The target was ketosteroid isomerase from Mesorhizobium, with this sequence: MCEASPDLPELYAENTSVVHPFDPLKRPELVGREALRRHFGAMKGTPTIRLEPTNIHVHETADPEVIVAEFSYAGHVIESGEAVSYPCIFVMRVRNGEIVESRDYVDHVGSAEARGMLSDLMEKIRQKRLTSSANAG

The starting binder was a 117-residue nanobody: QVQLQESGGGLVQAGGSLRLSCAASGSISDFDDIGWYRQAPGKQRELVAVISSGGANYADSVKGRFTISRDNAKNTVYLQMDSLRPEDTAVYYCNALGGYSPFKFYWGQGTQVTVSS

Predicted starting complex, target first:
Amino acid sequence: MCEASPDLPELYAENTSVVHPFDPLKRPELVGREALRRHFGAMKGTPTIRLEPTNIHVHETADPEVIVAEFSYAGHVIESGEAVSYPCIFVMRVRNGEIVESRDYVDHVGSAEARGMLSDLMEKIRQKRLTSSANAG
Amino acid sequence: QVQLQESGGGLVQAGGSLRLSCAASGSISDFDDIGWYRQAPGKQRELVAVISSGGANYADSVKGRFTISRDNAKNTVYLQMDSLRPEDTAVYYCNALGGYSPFKFYWGQGTQVTVSS
């Protein structure tokens, strides 16, 4: 979740599954703890933004393994000090103290804007639409 | 921080070939995709080719002439450009996408390709 946390993959089961249903780039499911570790490793580097979960509300469901966590990532841009906040909802199945499935509903546009990457995201969306149409043949 | 560095640009006559390289400071297998864009003077930047776990995809204007490939051991992605035309003249940029939350976009500084008629 946070860029600088080396313990995030350890919260997940070895055979975990993570999807991002609101991902505008429609990237594939992350399968397994090792896929999460590699994914988080690719994101490591000098942090540009510092965020933590805030305003956390956890809802139980009729399935005792399934919880819904509502929260916001909030913090600031490190260089400028500009405040940042964007909302998240995670629908998680937890078994034996580990996350075995997660649907991460994230404000991807808000996150991209906070990181100064909104124009890059829009360009990539446009380009994926063009290549998908071109490759349909 | 991951950095991308392009090389292999230059001046070539129409019908010729060039191979561009994009060296990454980190593992390229960790990116969702990595590839090439180009921008000609006065035009918008456009996708040329991209490689991901699902394979390679190309802009229509370069299909059959350009080939993208990767060497994971060298953390390098290549663009082989054959049958070059003057309209291929542009600055070619390497680009990589990582992360789901947050997104991380990486751009190289570009390498000039000039195709003379």

The site combined strand residues such as the target's Tyr73 and Val106, loop residues such as His20 and Arg27, and helices bearing His39, Met117 and Lys124. Numbering runs sequentially along each chain and follows no antibody scheme. Every structure and outcome here was computed, and none was measured in an experiment.

## Mutant 1: position 33

The first mutation was Asp33 to Ser, in the binder's first antigen-binding loop, CDR1. The starting nanobody could not be placed reliably on the target, so the aspartate had no known partners. The change was predicted to be harmful and was dropped. The mutant's placement was also uncertain, leaving no contacts to explain the result.

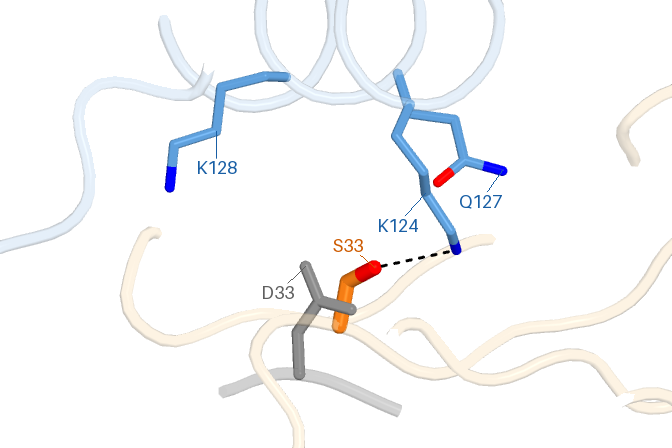
Asp33 to Ser, with the old side chain in gray, the new one in orange, and the target's Lys124, Gln127 and Lys128 in blue. Dashes in these pictures mark polar contacts in a single prediction; the discussion ignores those that don't recur across predictions.

## Mutant 2: positions 32 and 100

Asp32 to Gln in CDR1 was paired with Tyr100 to Met in CDR3, again with no dependable contacts to start from. Together they were predicted to be harmful. No clear binding mode emerged, and neither mutation could be blamed individually, so the starting sequence remained the working design.

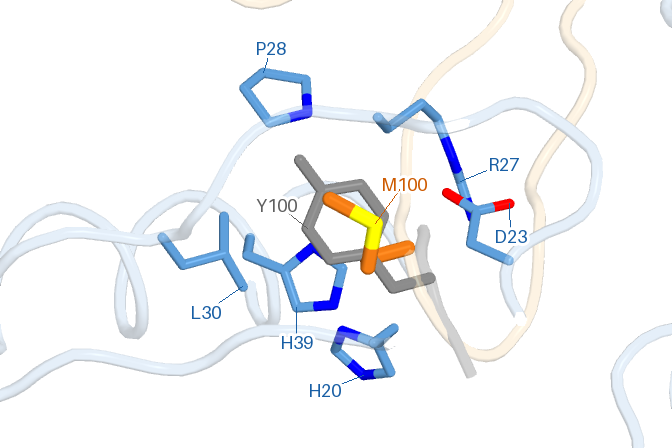
Tyr100 to Met, near the target's His20, Arg27, Leu30 and His39.

## Mutant 3: position 100

Next came Tyr100 to Arg alone, with the tyrosine's partners still undefined. This was predicted to be helpful, and it became the working design.

The nanobody now had a defined position. Arg100 lay against the target's His20, Arg27, Leu30 and His39 and hydrogen-bonded to the backbone of Pro28, while its own backbone bonded to the target's His108. Arginine's long reach and hydrogen-bonding tip probably anchored the loop, despite the like charge of the target's Arg27 nearby.

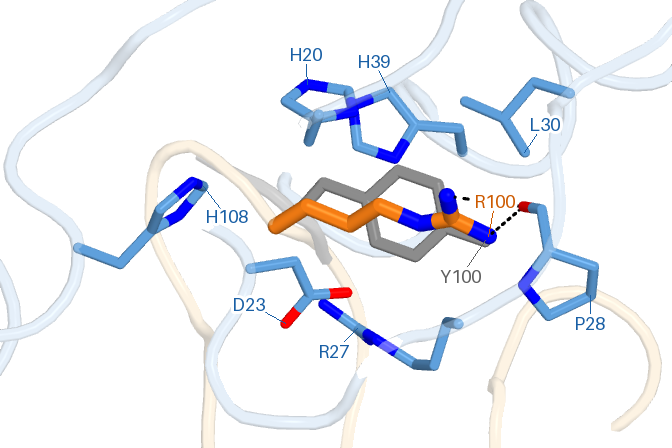
Tyr100 to Arg, among the target's His20, Arg27, Pro28, His39 and His108.

## Mutant 4: position 32

Asp32 to Ser altered a CDR1 residue that formed a salt bridge with the target's Arg27. It was predicted to be very harmful, and the nanobody lost its defined position. Serine is short and neutral, so the likely cost was the charge pairing, which may also have eased repulsion between that arginine and the binder's Arg100.

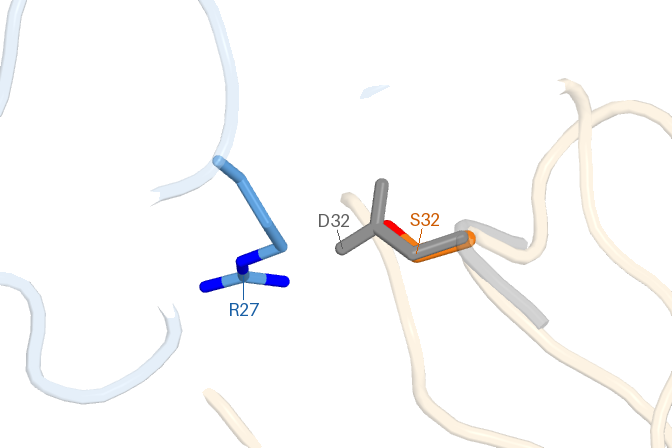
Asp32 to Ser, overlaid on the earlier pose beside the target's Arg27.

## Mutant 5: position 105

In CDR3, Phe105 to Val replaced a ring resting on the target's Met117, Asp120, Leu121 and Lys124. The predicted effect was strongly harmful, with no reliable placement left. A short, branched valine probably could not reach across this helical surface.

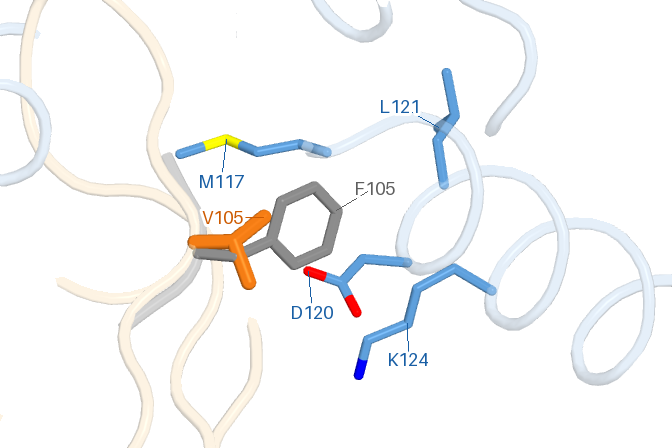
Phe105 to Val, overlaid on the earlier pose with the target's Met117, Asp120, Leu121 and Lys124.

## Mutant 6: positions 31 and 57

This mutant combined Phe31 to Tyr in CDR1 with Asn57 to Lys in CDR2. The old residues touched the target's Ala42 and Thr131, respectively. The pair was predicted to be very harmful, and the arrangement of the complex became uncertain. The added hydroxyl, the added positive charge or both could have been responsible.

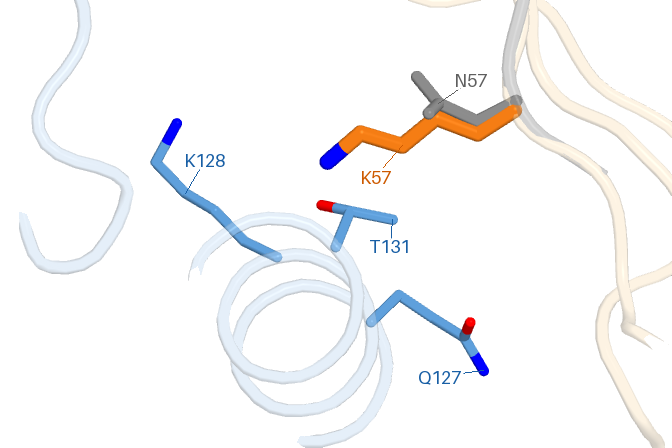
Asn57 to Lys, superimposed on the earlier pose near the target's Gln127, Lys128 and Thr131.

## Mutant 7: positions 30 and 101

Asp30 to Gly removed a CDR1 side chain lying against the target's Arg38 and Ala42, while Ser101 to Tyr enlarged a CDR3 residue touching the target's Val106. The combination was predicted to be helpful, and both mutations were carried forward.

The backbone of Gly30 hydrogen-bonded to the target's His39, and Tyr101 spread over the target's Tyr73, Val106, Asp107, His108 and Ser111. Elsewhere, the binder's Asn95 and the backbone of its Phe103 gained hydrogen bonds to the target's Lys124 and Arg115, respectively. The ring plausibly filled space that serine had left empty, although its contribution could not be separated from glycine's.

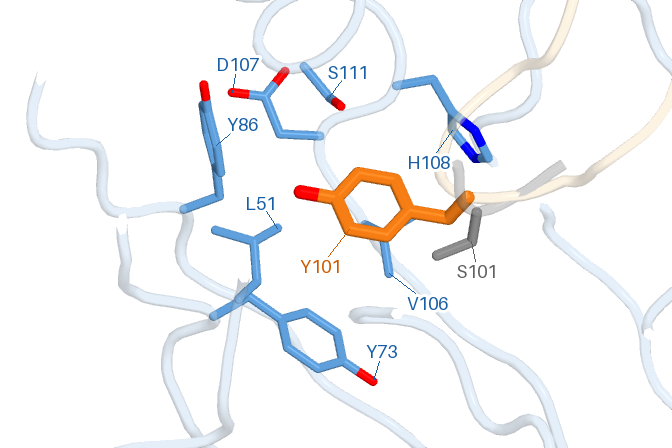
Ser101 to Tyr, among the target's Tyr73, Val106, Asp107, His108 and Ser111.

## Mutant 8: position 30

Gly30 to Tyr put a large ring where only the backbone had engaged the target's His39. It was predicted to be harmless, leaving the design about level, and glycine stayed. Tyr30 touched the target's Arg38 and Ala42, but the bond to His39 disappeared, as did a salt bridge from the binder's Lys104 to the target's Glu3. Gains and losses seemed to cancel.

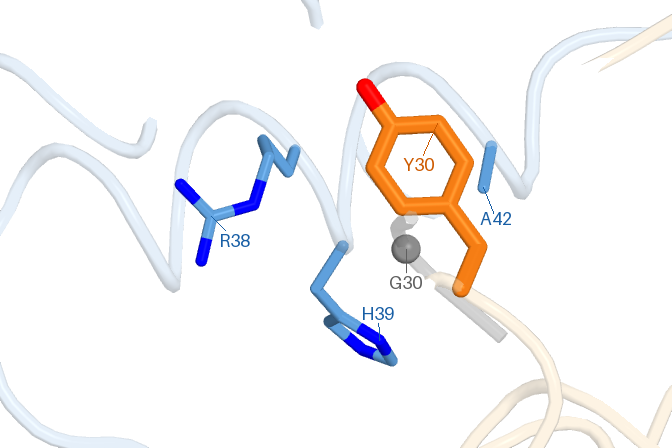
Gly30 to Tyr, beside the target's Arg38, His39 and Ala42.

## Mutant 9: positions 30 and 101

Gly30 to Arg came with Tyr101 to Leu. The glycine had bonded to the target's His39, and the tyrosine had covered the patch around the target's Tyr73 and Val106. The two were predicted to be very harmful, leaving no trustworthy binding mode. Leucine may have filled the patch poorly, or the new arginine may have been repelled by the target's Arg38.

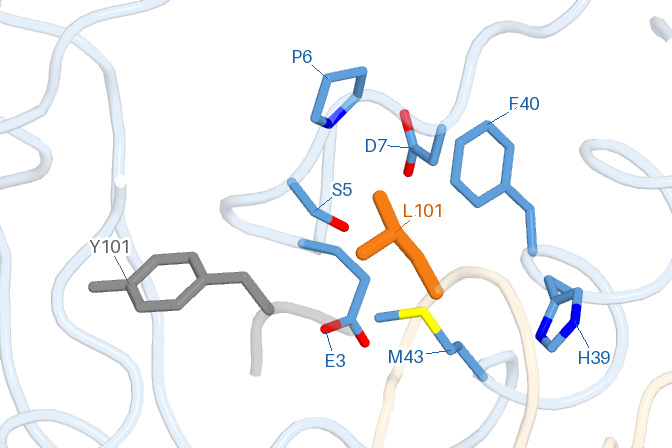
Tyr101 to Leu, overlaid on the earlier pose with the target's Glu3, His39, Phe40 and Met43.

## Mutant 10: position 32

Asp32 to Pro replaced a residue that now hydrogen-bonded to the target's His39 as well as pairing with its Arg27. The prediction was strongly harmful, and the nanobody could no longer be placed. Proline restricts the backbone, but since serine had also fared badly, the missing carboxylate was the simpler explanation.

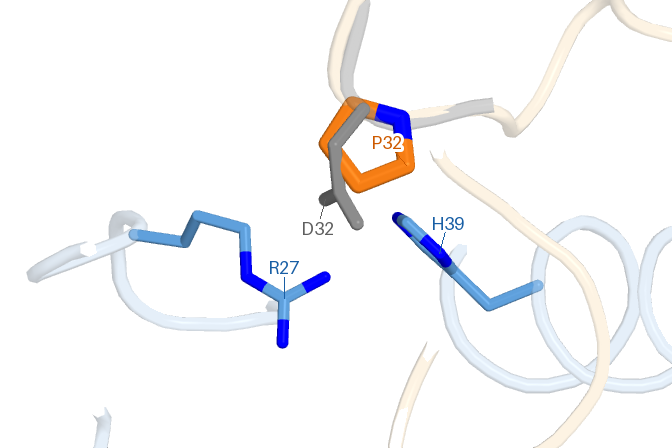
Asp32 to Pro, superimposed on the earlier pose beside the target's Arg27 and His39.

## Mutant 11: positions 30 and 106

Gly30 to Tyr returned, this time with Tyr106 to Asp in CDR3. Gly30 bonded to the target's His39, whereas Tyr106 only grazed the target's Ala42 and Met43. This mutant was predicted to be very harmful and had no settled position.

Because Tyr30 alone had been harmless, suspicion fell on Asp106. The old tyrosine's slight contacts did not explain so large an effect, though its ring may have supported the shape of CDR3.

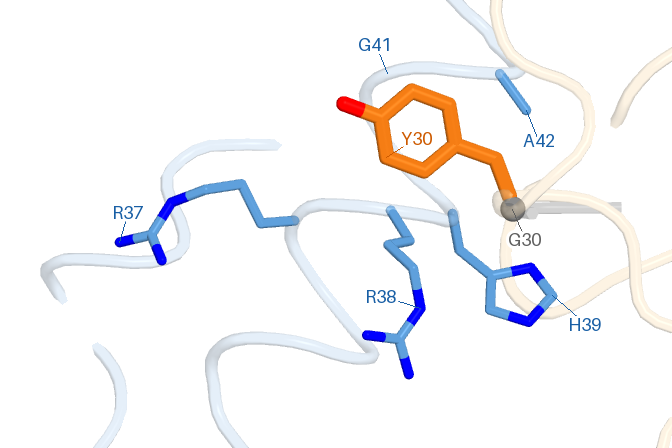
Gly30 to Tyr, overlaid on the earlier pose near the target's Arg38, His39 and Ala42.

## Mutant 12: position 101

Tyr101 to Lys exchanged the ring lying on the target's Tyr73, Val106 and His108 for a flexible, charged chain. It was predicted to be very harmful, and no dependable complex remained. This partly hydrophobic patch probably suited a broad ring better than a charge that would have to shed water to enter it.

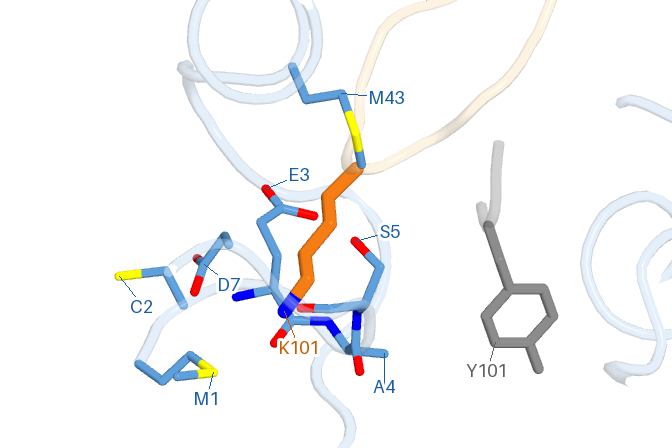
Tyr101 to Lys, superimposed on the earlier pose with the target's Cys2, Glu3, Asp7 and Met43.

## Mutant 13: positions 30 and 104

Gly30 to Asp restored the original residue beside the target's His39. Alongside it, Lys104 to Leu changed a CDR3 residue that paired with the target's Glu3, leaned on its Met43 and bonded to that methionine's backbone. The predicted result was strongly harmful, with the placement now uncertain. Losing lysine's polar contacts could have mattered, as could giving up glycine's flexibility.

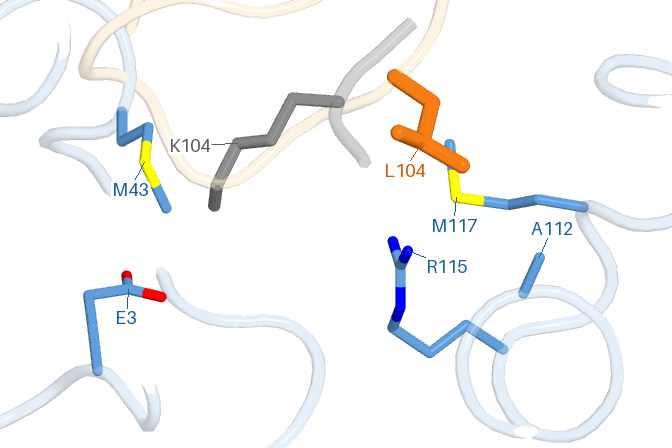
Lys104 to Leu, overlaid on the earlier pose with the target's Glu3, Met43 and Arg115.

## Mutant 14: positions 30 and 57

Gly30 to Arg was combined with Asn57 to Asp, at positions that hydrogen-bonded to the target's His39 and Asn135, respectively. The pair was predicted to be very harmful and gave no clear binding mode. Both mutants carrying Arg30 had now fared badly, which was suggestive, but that mutation was never tested alone.

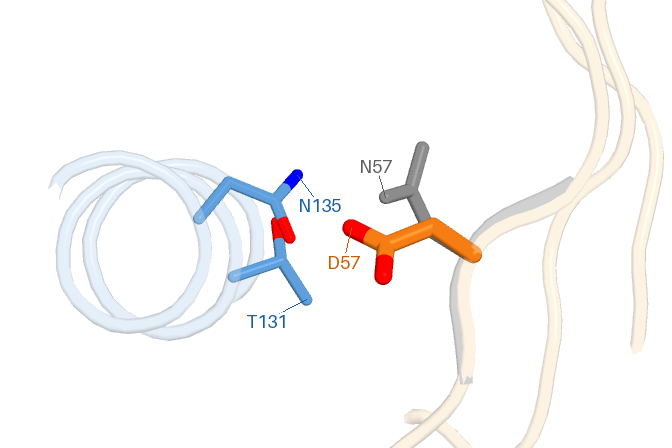
Asn57 to Asp, superimposed on the earlier pose near the target's Thr131 and Asn135.

## Mutant 15: position 102

Pro102 to Val changed a CDR3 residue resting against the target's Arg115. It was predicted to be very helpful and entered the working design.

Val102 kept that contact and also reached the target's Leu51. The binder's Arg100 gained a hydrogen bond to the target's His20, although its Asn95 lost the one to the target's Lys124. Valine probably offered better hydrophobic packing while letting the loop settle free of proline's constraint.

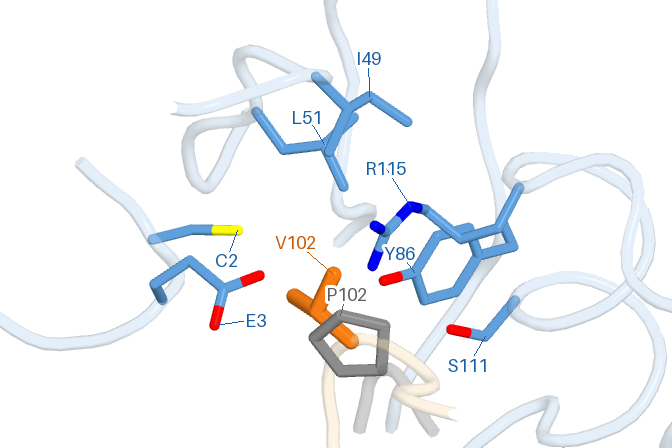
Pro102 to Val, among the target's Ile49, Leu51, Tyr86 and Arg115.

## Mutant 16: positions 104 and 105

Lys104 to Trp and Phe105 to Leu were made together. By now the lysine only brushed the target's Ala42 and Arg115, while the phenylalanine lay on the target's Asp120 and Lys124. Predicted to be helpful, the pair was kept.

Trp104 packed against the target's Met43, and Leu105 retained the phenylalanine's partners. The binder's Ser27 and framework Tyr37 gained hydrogen bonds to the target's Ala42 and Lys124, respectively, while Gly30 lost its bond to the target's His39. Tryptophan may have made better use of a hydrophobic surface, with leucine supplying reach that valine had lacked at position 105, but neither effect was isolated.

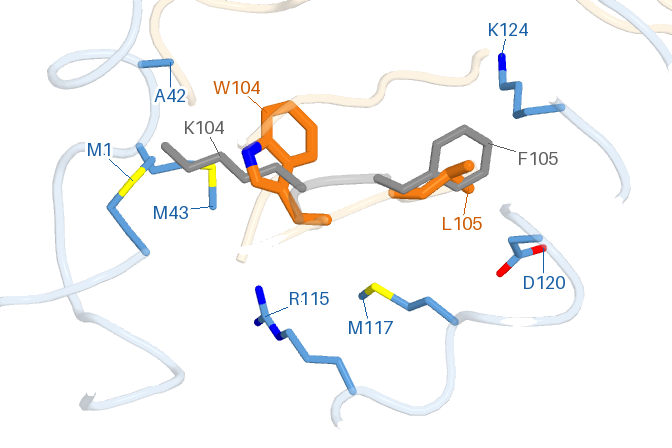
Lys104 to Trp and Phe105 to Leu, with the target's Met43, Arg115, Asp120 and Lys124.

## Mutant 17: positions 26 and 101

Gly26 to Ala in CDR1 accompanied Tyr101 to Phe. The glycine scarcely met the target's Ala42. The tyrosine had shifted to sit among the target's Phe40, Tyr73, Phe90 and Val106, hydrogen-bonding to the target's His20 and Asp104. The mutant was predicted to be harmful and was set aside.

Ala26 remained marginal. Phe101 still packed against the target, including Leu51, Tyr73 and Tyr86, but lacked both side-chain hydrogen bonds. The missing hydroxyl was the likelier cause, though alanine could have contributed.

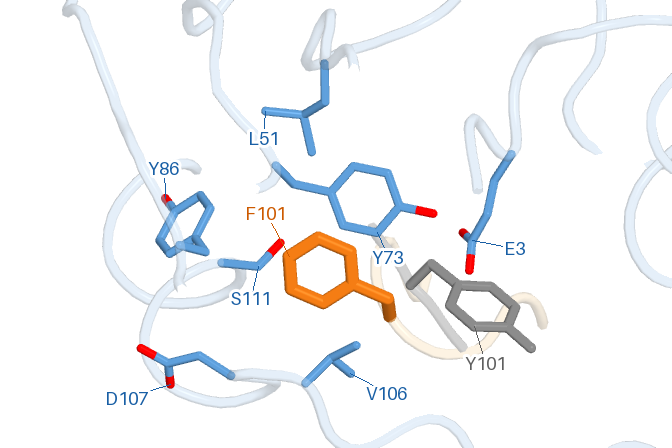
Tyr101 to Phe, among the target's Leu51, Tyr73, Tyr86 and Val106.

## What the predictions favored

The best design was mutant 16, whose predicted binding was far better than that of the starting nanobody. It carried Asp30 to Gly, Tyr100 to Arg, Ser101 to Tyr, Pro102 to Val, Lys104 to Trp and Phe105 to Leu.

Its sequence was: QVQLQESGGGLVQAGGSLRLSCAASGSISGFDDIGWYRQAPGKQRELVAVISSGGANYADSVKGRFTISRDNAKNTVYLQMDSLRPEDTAVYYCNALGGRYVFWLYWGQGTQVTVSS

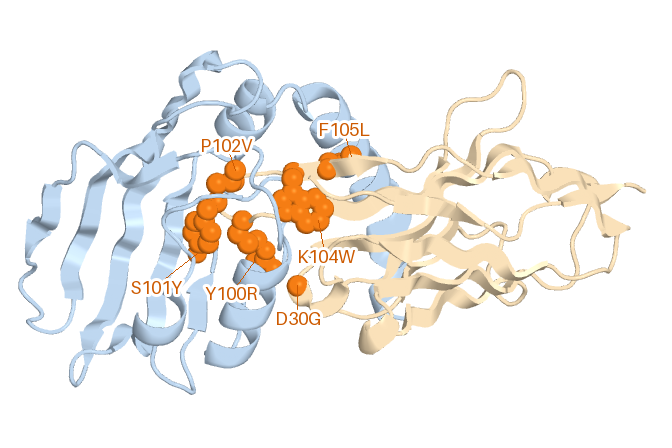
The whole final complex, with the target in pale blue, the binder in pale orange and the side chains that differ from the start as orange spheres.

CDR3 carried most of the modelled interface. The predictions favored arginine at binder position 100, reaching the target's His20 and Pro28, and tyrosine at 101, offering a ring to an aromatic pocket and a hydroxyl to its polar residues. They favored hydrophobic side chains after that: valine at 102 against the target's Leu51 and, as a pair, tryptophan at 104 and leucine at 105. The binder's unchanged Phe103 covered the target's Met117 and Leu121. In CDR1, they favored keeping the acidic Asp32 opposite the target's Arg27, while position 30 accepted glycine or tyrosine.

The changes to avoid in the binder were loss of the charge at 32, lysine at 101 and a side chain as short as valine at 105. Less directly, the paired mutations argued against aspartate at 106, arginine at 30, charged residues at 57, and leucine or phenylalanine in place of Tyr101.